The target is a toxin-activating lysine-acyltransferase from Ascidiaceihabitans sp.

Target sequence: MGTNKTDVPTSEEFTSTLGKASWLLAQSALHKNMPVSWIEPNIMAPLMFKQLRVFTRGNQPLAFLTWGYVSFAVSERLKHPDYQIALTDWRSGPDVAVVECVSPFVDGEQFKINFLKEVEQAKAARI

Starting minibinder sequence: MEFKSLAELIKESVENPNSSFLSPKEKEKYKGYSLEELKALEEAMKNGPASSELAKELFKKSFD

Predicted complex (target, then binder):
């Protein structure tokens, strides 16, 4: 069962991951007072593409990050602090860009660095 | 069991004024699209310019 290789998360995967991300947002000083509606375009969209990863220690969520496969133009727009990522931006080009990195307990820069190293290793293995 | 398709989420957001999944500009852009057209958009986004090999590798590690 579950032999279909779709990109769509199961209901259990979607709700479990959304719960972990929401709990981490609640622990984050930067995110805890954001409106709940922020989750729709910023968490649900990358979840539907399976472009969100939760980092754990045992069963404890520590951080999550979202990424896009973006064009150069989108990557440049993402550098502007007020830019609102659009649905098609998540799959706009070949380059990986981290969009959100939420790490309330530890330095999130290390999760981002490690993720990007994994991306570079995956690209090198293809060559 | 799958959750909902991305095409279904787009259609629901266009039709619900309280949904924030799409911005107002995006809702206007997709207004009038059939579910079949939205499924074609979904396939284009998922099979588009991103390397399928890279996406498959990162995809394998996306959920516990």
């Amino acid at each position: 069962m579950g032999t279909n290789k779709t990109d769509v998360p199961t209901s259990e995967e979607f709700t479990s991951t959304l719960g972990k991300a929401s709990w981490l947002l609640a622990q984050s000083a930067l995110h805890k007072n954001m409106p709940v509606s922020w989750i729709e375009p910023n968490i649900m969209a990358p979840l539907m593409f399976k472009q969100l990863r939760v980092f754990t220690r045992g069963n404890q969520p520590l951080a999550f990050l979202t990424w896009g496969y973006v064009s150069f133009a989108v990557s440049e727009r993402l550098k502007h602090p007020d830019y609102q990522i659009a649905l098609t931006d998540w799959r706009s080009g070949p380059d990986v860009a981290v969009v959100e990195c939420v790490s309330p307990f530890v330095d999130g820069e290390q999760f981002k660095i490690n993720f990007l190293k994994e991306v570079e290793q995956a690209k090198a293995a293809r060559i | 069991m799958e959750f909902k398709s991305l095409a279904e989420l787009i259609k629901e957001s266009v039709e619900n004024p309280n949904s924030s999944f799409l911005s107002p500009k995006e809702k206007e852009k997709y207004k009038g699209y059939s579910l079949e057209e939205l499924k074609a958009l979904e396939e284009a986004m998922k099979n588009g310019p991103a390397s399928s090999e890279l996406a498959k590798e990162l995809f394998k590690k996306s959920f516990d």

Every structure and every effect on binding described here is computed, not measured.

Candidate 1. Binder L9 rests against target M48, and binder L54 against target K123. Evaluate L9E with L54A: is the predicted binder better, worse or equivalent?

Result: Much worse, so the starting sequence remains the working design. No reliable bound arrangement emerges. A charge beside the nonpolar target M48 and a shortened side chain at binder 54 could each cost hydrophobic contact.

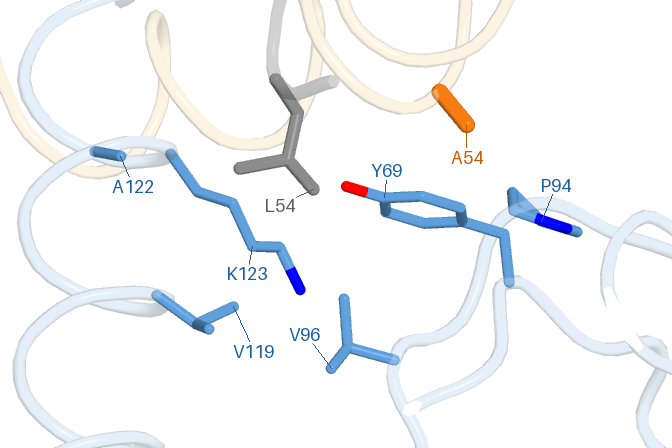
L54A overlaid on the earlier pose near target Y69, V119 and K123, with the old side chain gray, the new one orange and target residues blue. Each close-up shows one of several predicted models, with close polar atoms joined by dashes; only those that persist from model to model count as bonds in the text.

Candidate 2. Binder G48 sits in a loop and has no steady target contact. Would the G48Q variant be expected to bind more weakly than the working design, or more strongly?

Result: More strongly, most likely, and G48Q is carried forward. The glutamine hydrogen-bonds to the backbone of target R91. This new attachment apparently outweighs the loss of a salt bridge between binder K61 and target E118.

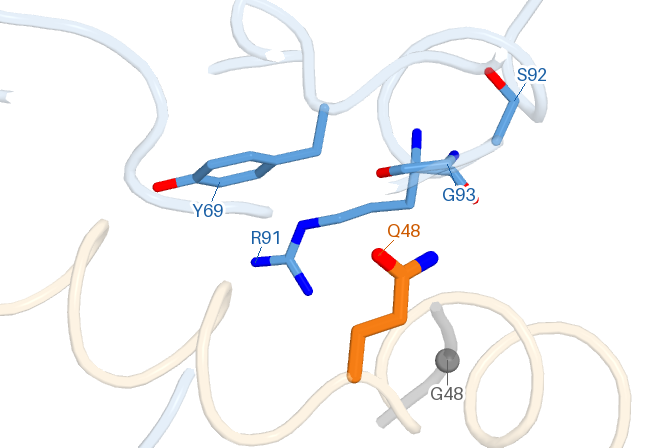
G48Q beside target Y69, R91, S92 and G93.

Candidate 3. Binder E26 touches target A86 and hydrogen-bonds to the target L87 backbone, while binder M45 lies against target F49, L87 and T88. Does E26F with M45Q make the modelled binder stickier?

Result: No, far less sticky, and the complex cannot be placed with confidence. Phenylalanine cannot make the side-chain hydrogen bond, and glutamine brings a polar amide to a largely oily patch. Either could be responsible.

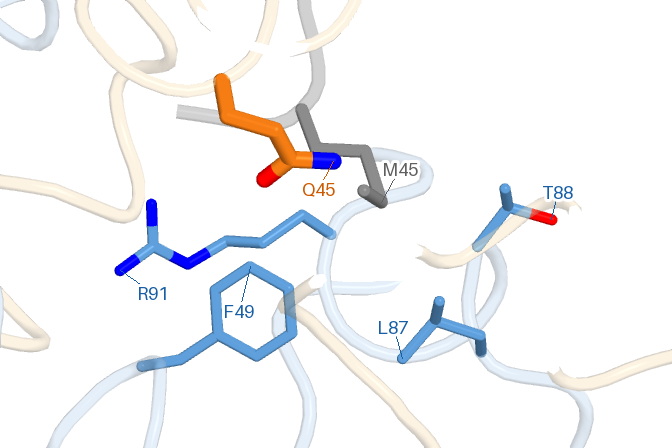
M45Q overlaid on the earlier pose near target F49, L87 and T88.

Candidate 4. Binder F3, in the N-terminal loop, contacts target S11 and F14; binder K46, in helix 3, contacts target D7 and F49. True or false: F3E with K46V weakens predicted binding.

Result: True, by a large margin. Both new side chains only graze the target, and binder M1 and E2 lose their hydrogen bonds to target S11. Removing the aromatic ring may loosen the whole N-terminus, and new bonds from binder S20 do not compensate.

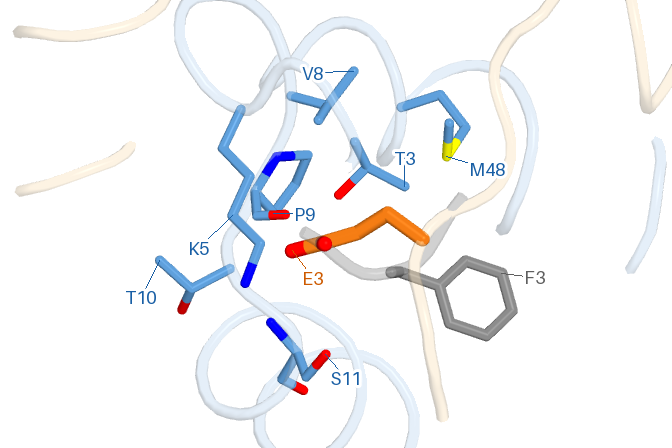
F3E near target K5, P9 and S11.

Candidate 5. Binder loop residue F21 nestles among target E40, M44, A45 and L87, and binder K56 forms a salt bridge with target D7. Is predicted binding lower or higher after F21N with K56H?

Result: Much lower. Binder N21 keeps only target E40, while binder H56 trades the salt bridge for a hydrogen bond to target K50. N-terminal contacts also disappear. A small amide probably cannot cover the nonpolar surface that the ring did, though both mutations may contribute.

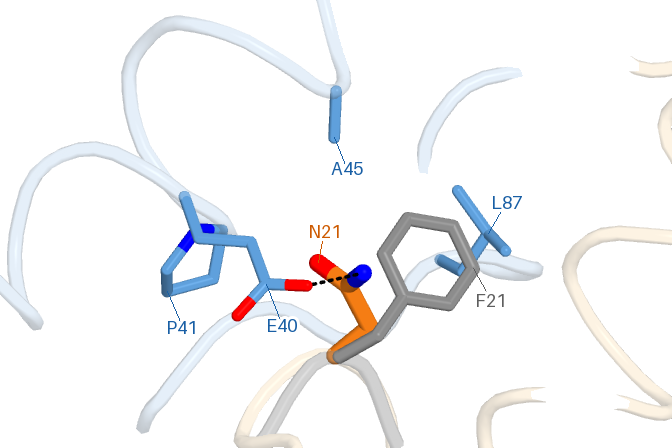
F21N near target E40, A45 and L87, with the old binder overlaid on the new pose.

Candidate 6. Binder E2 touches target K5 and V8 and bonds through its backbone to target S11; binder S5 just brushes target M48. Would ordering E2Y with S5A be expected to give me a better binder?

Result: No, a worse one. The tyrosine lies instead against target F14, M44 and M48, the alanine makes no lasting contact, and binder F21 loses target M44. The new ring may compete for surface the binder already uses.

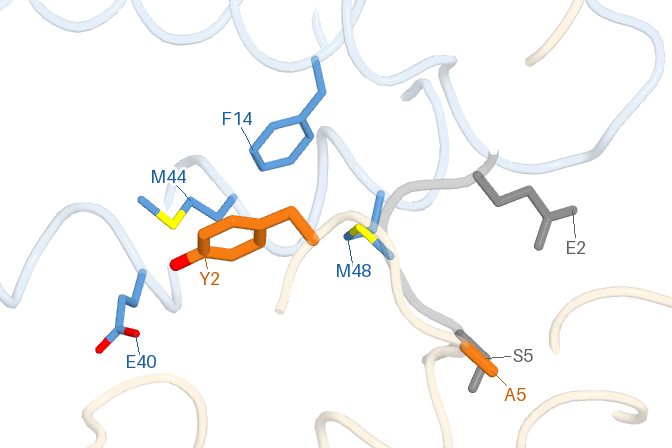
E2Y and S5A near target F14, M44 and M48, with the old binder overlaid on the new pose.

Candidate 7. Binder F3 leans on target S11 and F14, and binder E26, in helix 2, engages target A86 and L87. Evaluate F3K with E26A: better, worse or equivalent in the prediction?

Result: Far worse, with no dependable model of the complex. Losing an aromatic contact and a hydrogen bond together plausibly weakens separate parts of the interface.

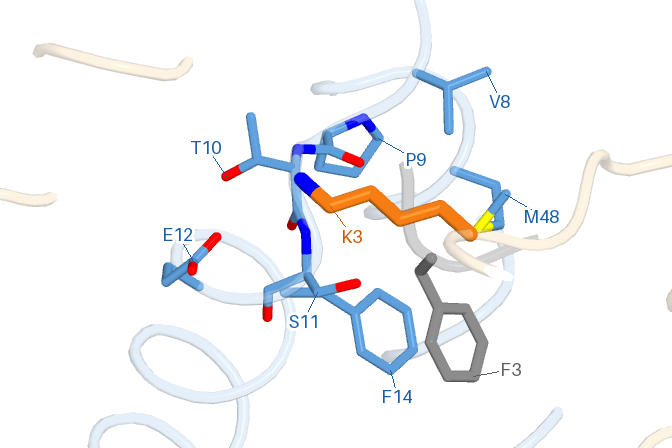
F3K overlaid on the earlier pose near target S11, F14 and M48.

Candidate 8. In helix 4, binder S52 has no steady partner and binder A55 only skims target Y69. Would S52V with A55L be predicted to bind more weakly or more strongly?

Result: More weakly, most likely. Neither new side chain settles against the target, although the backbone of binder K46 gains a hydrogen bond to target R91. Extra hydrophobic bulk seems to offer little when it finds no partner.

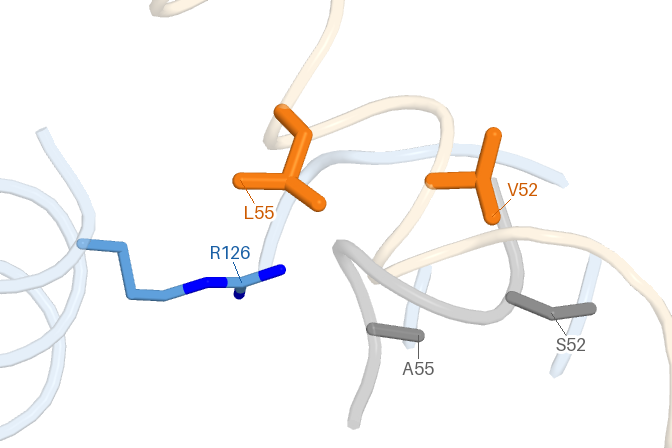
A55L and S52V with target R126, the old binder overlaid on the new pose.

Candidate 9. Binder M45, in helix 3, covers target F49, L87 and T88; binder E57, in helix 4, forms a salt bridge with target R126. Does M45R with E57P make the modelled binder stickier?

Result: No, much less sticky, and its placement is uncertain. Arginine would put a charge on a hydrophobic patch, while proline cannot form the salt bridge and may distort the helix.

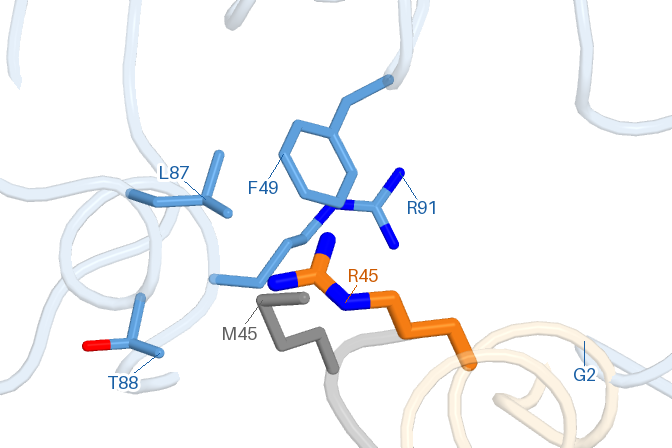
M45R overlaid on the earlier pose near target F49, L87 and R91.

Candidate 10. Binder F3 meets target S11 and F14, while binder loop residue S20 touches target E40 and bonds to it through its own backbone. True or false: F3S with S20E weakens computed binding.

Result: True, greatly, and no trustworthy pose remains. Serine is probably too small and polar to replace the ring, and glutamate may repel target E40.

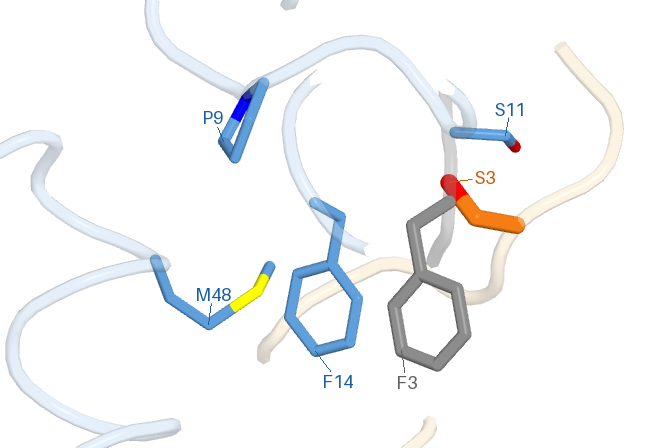
F3S overlaid on the earlier pose near target S11, F14 and M48.

Candidate 11. Binder K27, in helix 2, has no regular target contact, and binder Q48 hydrogen-bonds to the target R91 backbone. Is predicted binding lower or higher after K27L with Q48S?

Result: Far lower, without a reliable bound structure. Serine may be too short to keep the bond. Yet the starting design docks with glycine there, so the contacts do not explain so large a drop.

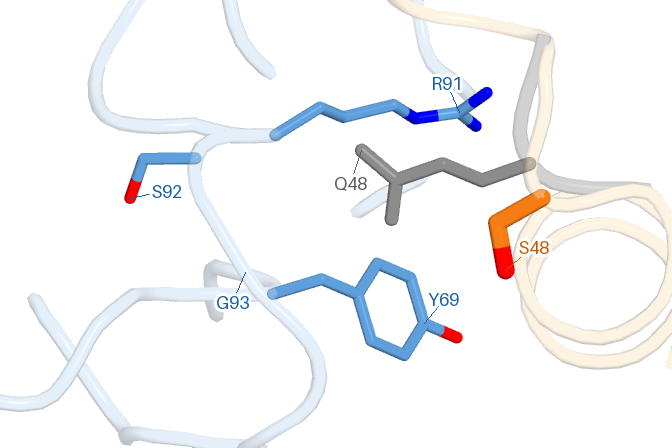
Q48S near target Y69, R91 and G93.

Candidate 12. Binder M1 shares a backbone-to-backbone hydrogen bond with target S11, and binder loop residue S51 has no steady contact. Would ordering M1Y with S51A be expected to give me a better binder?

Result: No, a much worse one. The alanine touches target Y69 and bonds to it through its backbone, but the tyrosine disengages, and binder E2 loses target V8 and S11. Tyrosine has the same backbone groups as methionine, so its bulk may be disturbing how the terminus lies.

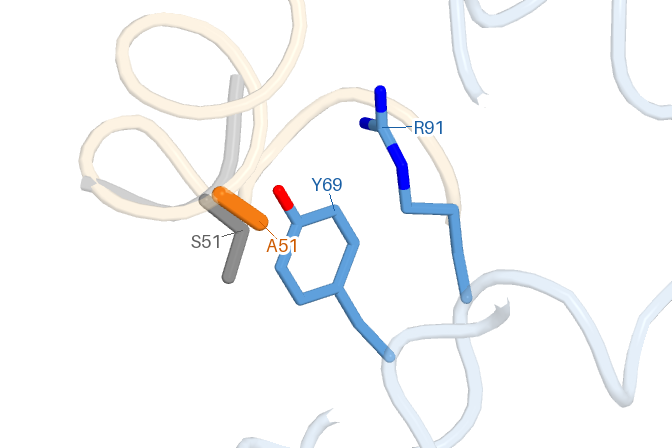
S51A beside target Y69 and R91.

Candidate 13. Binder K46 lies against target D7 and F49, and binder F59, in helix 4, against target K50. Evaluate K46F with F59L: is the predicted binder better, worse or equivalent?

Result: Better, and both mutations join the working design. Binder F46 contacts target T3, D7, V8 and F49, and its backbone bonds to target R91; binder L59 keeps target K50. The pose shifts, bringing binder E42 to target T3 and binder A50 to target G93 and P94. The ring's broader contact is a plausible cause, but neither mutation is tested alone.

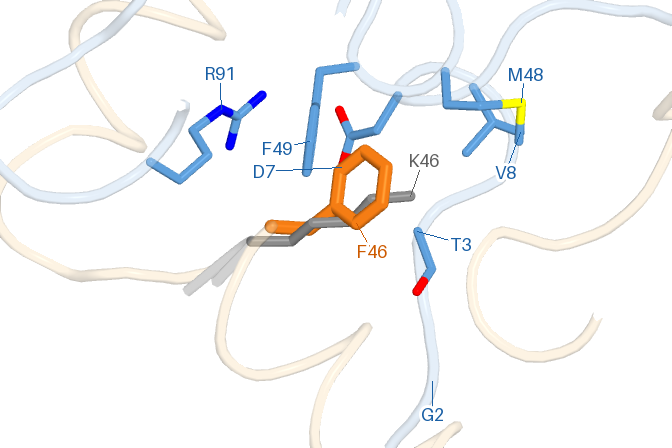
K46F among target T3, D7, V8, F49 and R91.

Candidate 14. Binder M45 sits on target F49, L87 and T88, and binder A55 touches target Y69. Would M45L with A55H be expected to bind more weakly than the working design, or more strongly?

Result: More strongly, most likely, and both are kept. The leucine contacts target F49, T88 and R91, with a backbone bond to R91. The histidine lies against target K50 and Y69 and hydrogen-bonds to Y69 and the F49 backbone. Its polar ring may supply what leucine at 55 could not, although the credit cannot be divided between the mutations.

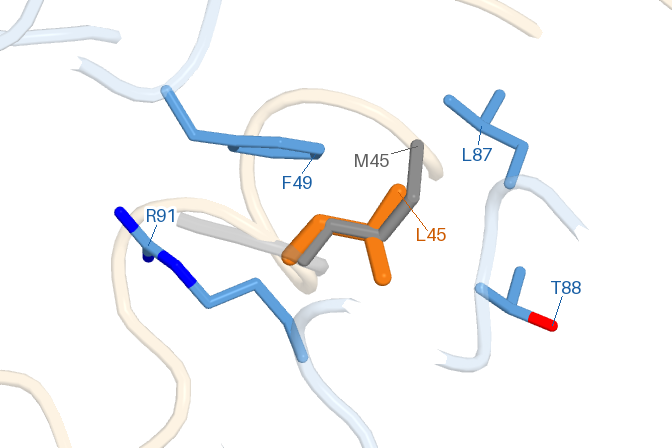
M45L beside target F49, L87, T88 and R91.

Candidate 15. Along helix 4, binder E53 grazes target R126 and binder K61 rests on target E118. Does E53A with K61N make the modelled binder stickier?

Result: No, about equally sticky, and the working design stays as it is. Each replacement lightly touches the same target residue as before, suggesting that these positions contribute little.

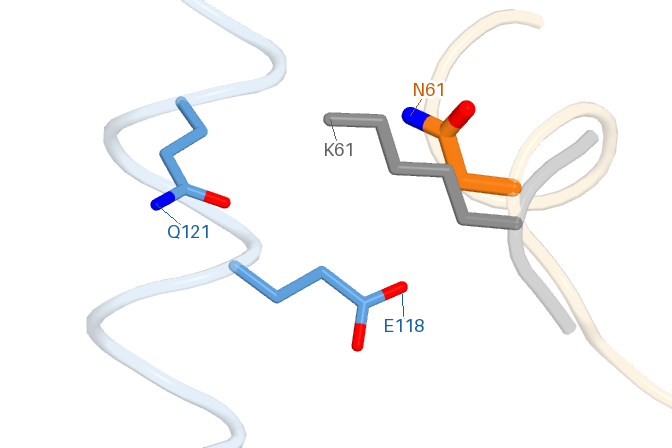
K61N near target E118 and Q121.

Candidate 16. Binder L9, in helix 1, contacts target M48, and binder E57 now lies against target A122 and A125. True or false: L9P with E57L weakens predicted binding.

Result: True, substantially. The leucine at 57 reaches target A122 and R126, but the proline loses target M48, and binder M1 and E2 lose contacts too. Proline lacks a backbone NH and may disrupt helix 1 and the adjoining terminus.

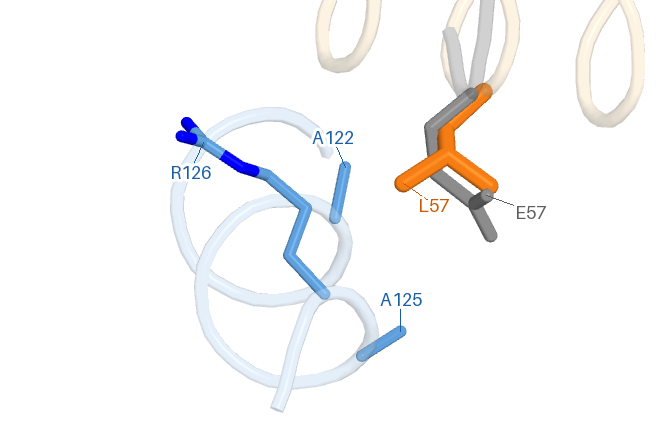
E57L beside target A122, A125 and R126.

Candidate 17. Binder E42, in helix 3, hydrogen-bonds to target T3, and binder S62, in helix 4, brushes target R53. Is computed binding lower or higher after E42Y with S62G?

Result: Much lower. The tyrosine touches target T3 without the bond, and the glycine has no steady partner. Binder F63 gains contacts while binder A50 and E57 lose some. The missing bond and glycine's tendency to fray helices could both matter.

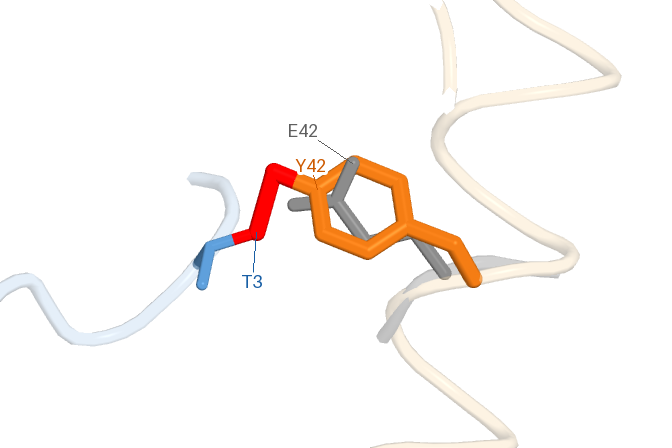
E42Y beside target T3.

Candidate 18. Binder F46 contacts target T3, D7, V8 and F49, and binder loop residue A50 meets target G93 and P94. Would ordering F46Y with A50L be expected to give me a better binder?

Result: No, an equivalent one, so neither is adopted. Both positions keep their partners, and the tyrosine adds a hydrogen bond to the target M48 backbone. That bond may only repay the cost of taking the hydroxyl out of water.

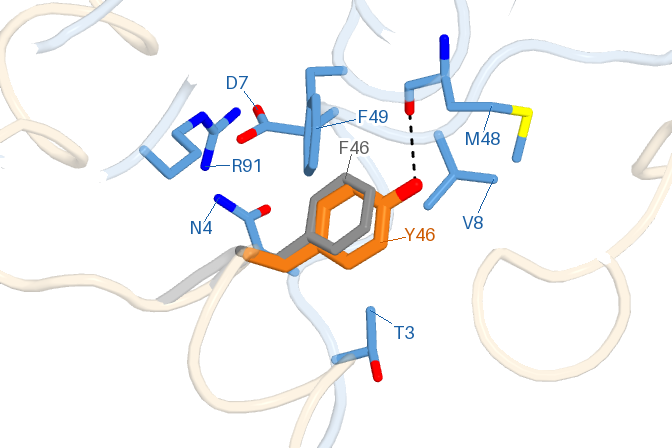
F46Y among target T3, D7, V8, M48 and F49.

Candidate 19. Binder L45 fits against target F49, T88 and R91. Evaluate L45F: is the predicted binder better, worse or equivalent?

Result: Worse, so leucine stays. The ring contacts target F49, L87 and T88, and its backbone still bonds to target R91, but neighbouring binder F46 loses its own bond to R91. The larger side chain probably nudges this stretch out of position.

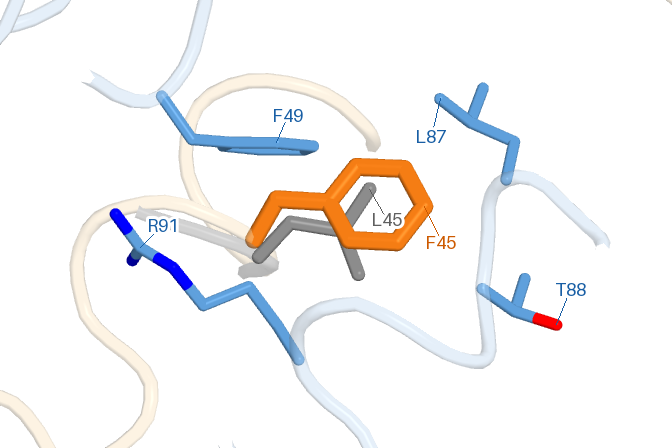
L45F beside target F49, L87, T88 and R91.

The best design overall is candidate 14, which carries M45L, K46F, G48Q, A55H and F59L. It is predicted to bind far better than the start, with a confidently modelled interface.

Final sequence: MEFKSLAELIKESVENPNSSFLSPKEKEKYKGYSLEELKALEEALFNQPASSELHKELLKKSFD

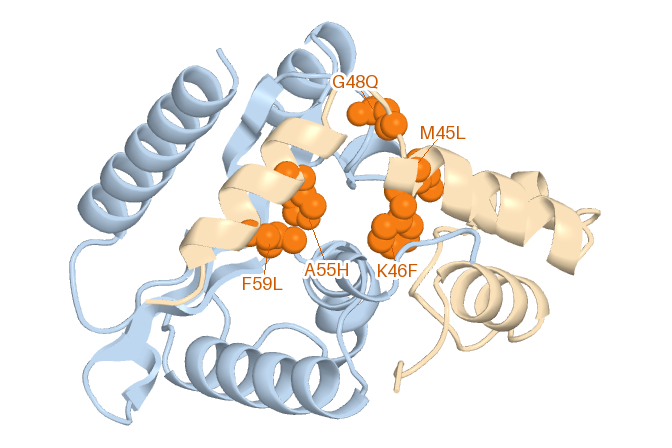
The final complex, with the target pale blue, the binder pale orange and side chains that differ from the start as orange spheres.

The predictions favor a binder that covers the hydrophobic surface around target F49 and L87 and hydrogen-bonds to the target nearby. At binder 45, they favor a medium-sized nonpolar side chain, with leucine ahead of phenylalanine. At binder 46, either phenylalanine or tyrosine spans target F49 and the target's N-terminal segment. Glutamine at binder 48 reaches the target R91 backbone, the only gain traced to a single mutation, and histidine at binder 55 links target Y69 to the F49 backbone.

They also favor keeping the binder's original hydrophobic contacts: F3 on target F14, L9 on target M48, F21 among target M44, A45 and L87, and L54 and L58 around target Y69 and A122. The hydrogen bonds from binder M1, E26 and E42 appear worth preserving, while binder 53 and 61 look tolerant. Most of these preferences are inferred from paired mutations or modelled contacts.

With that caution, the predictions argue against polar or charged replacements at binder 3, 9, 21 and 45, proline or glycine in the helices, an acidic residue facing target E40, and added bulk that displaces a neighbour's contacts.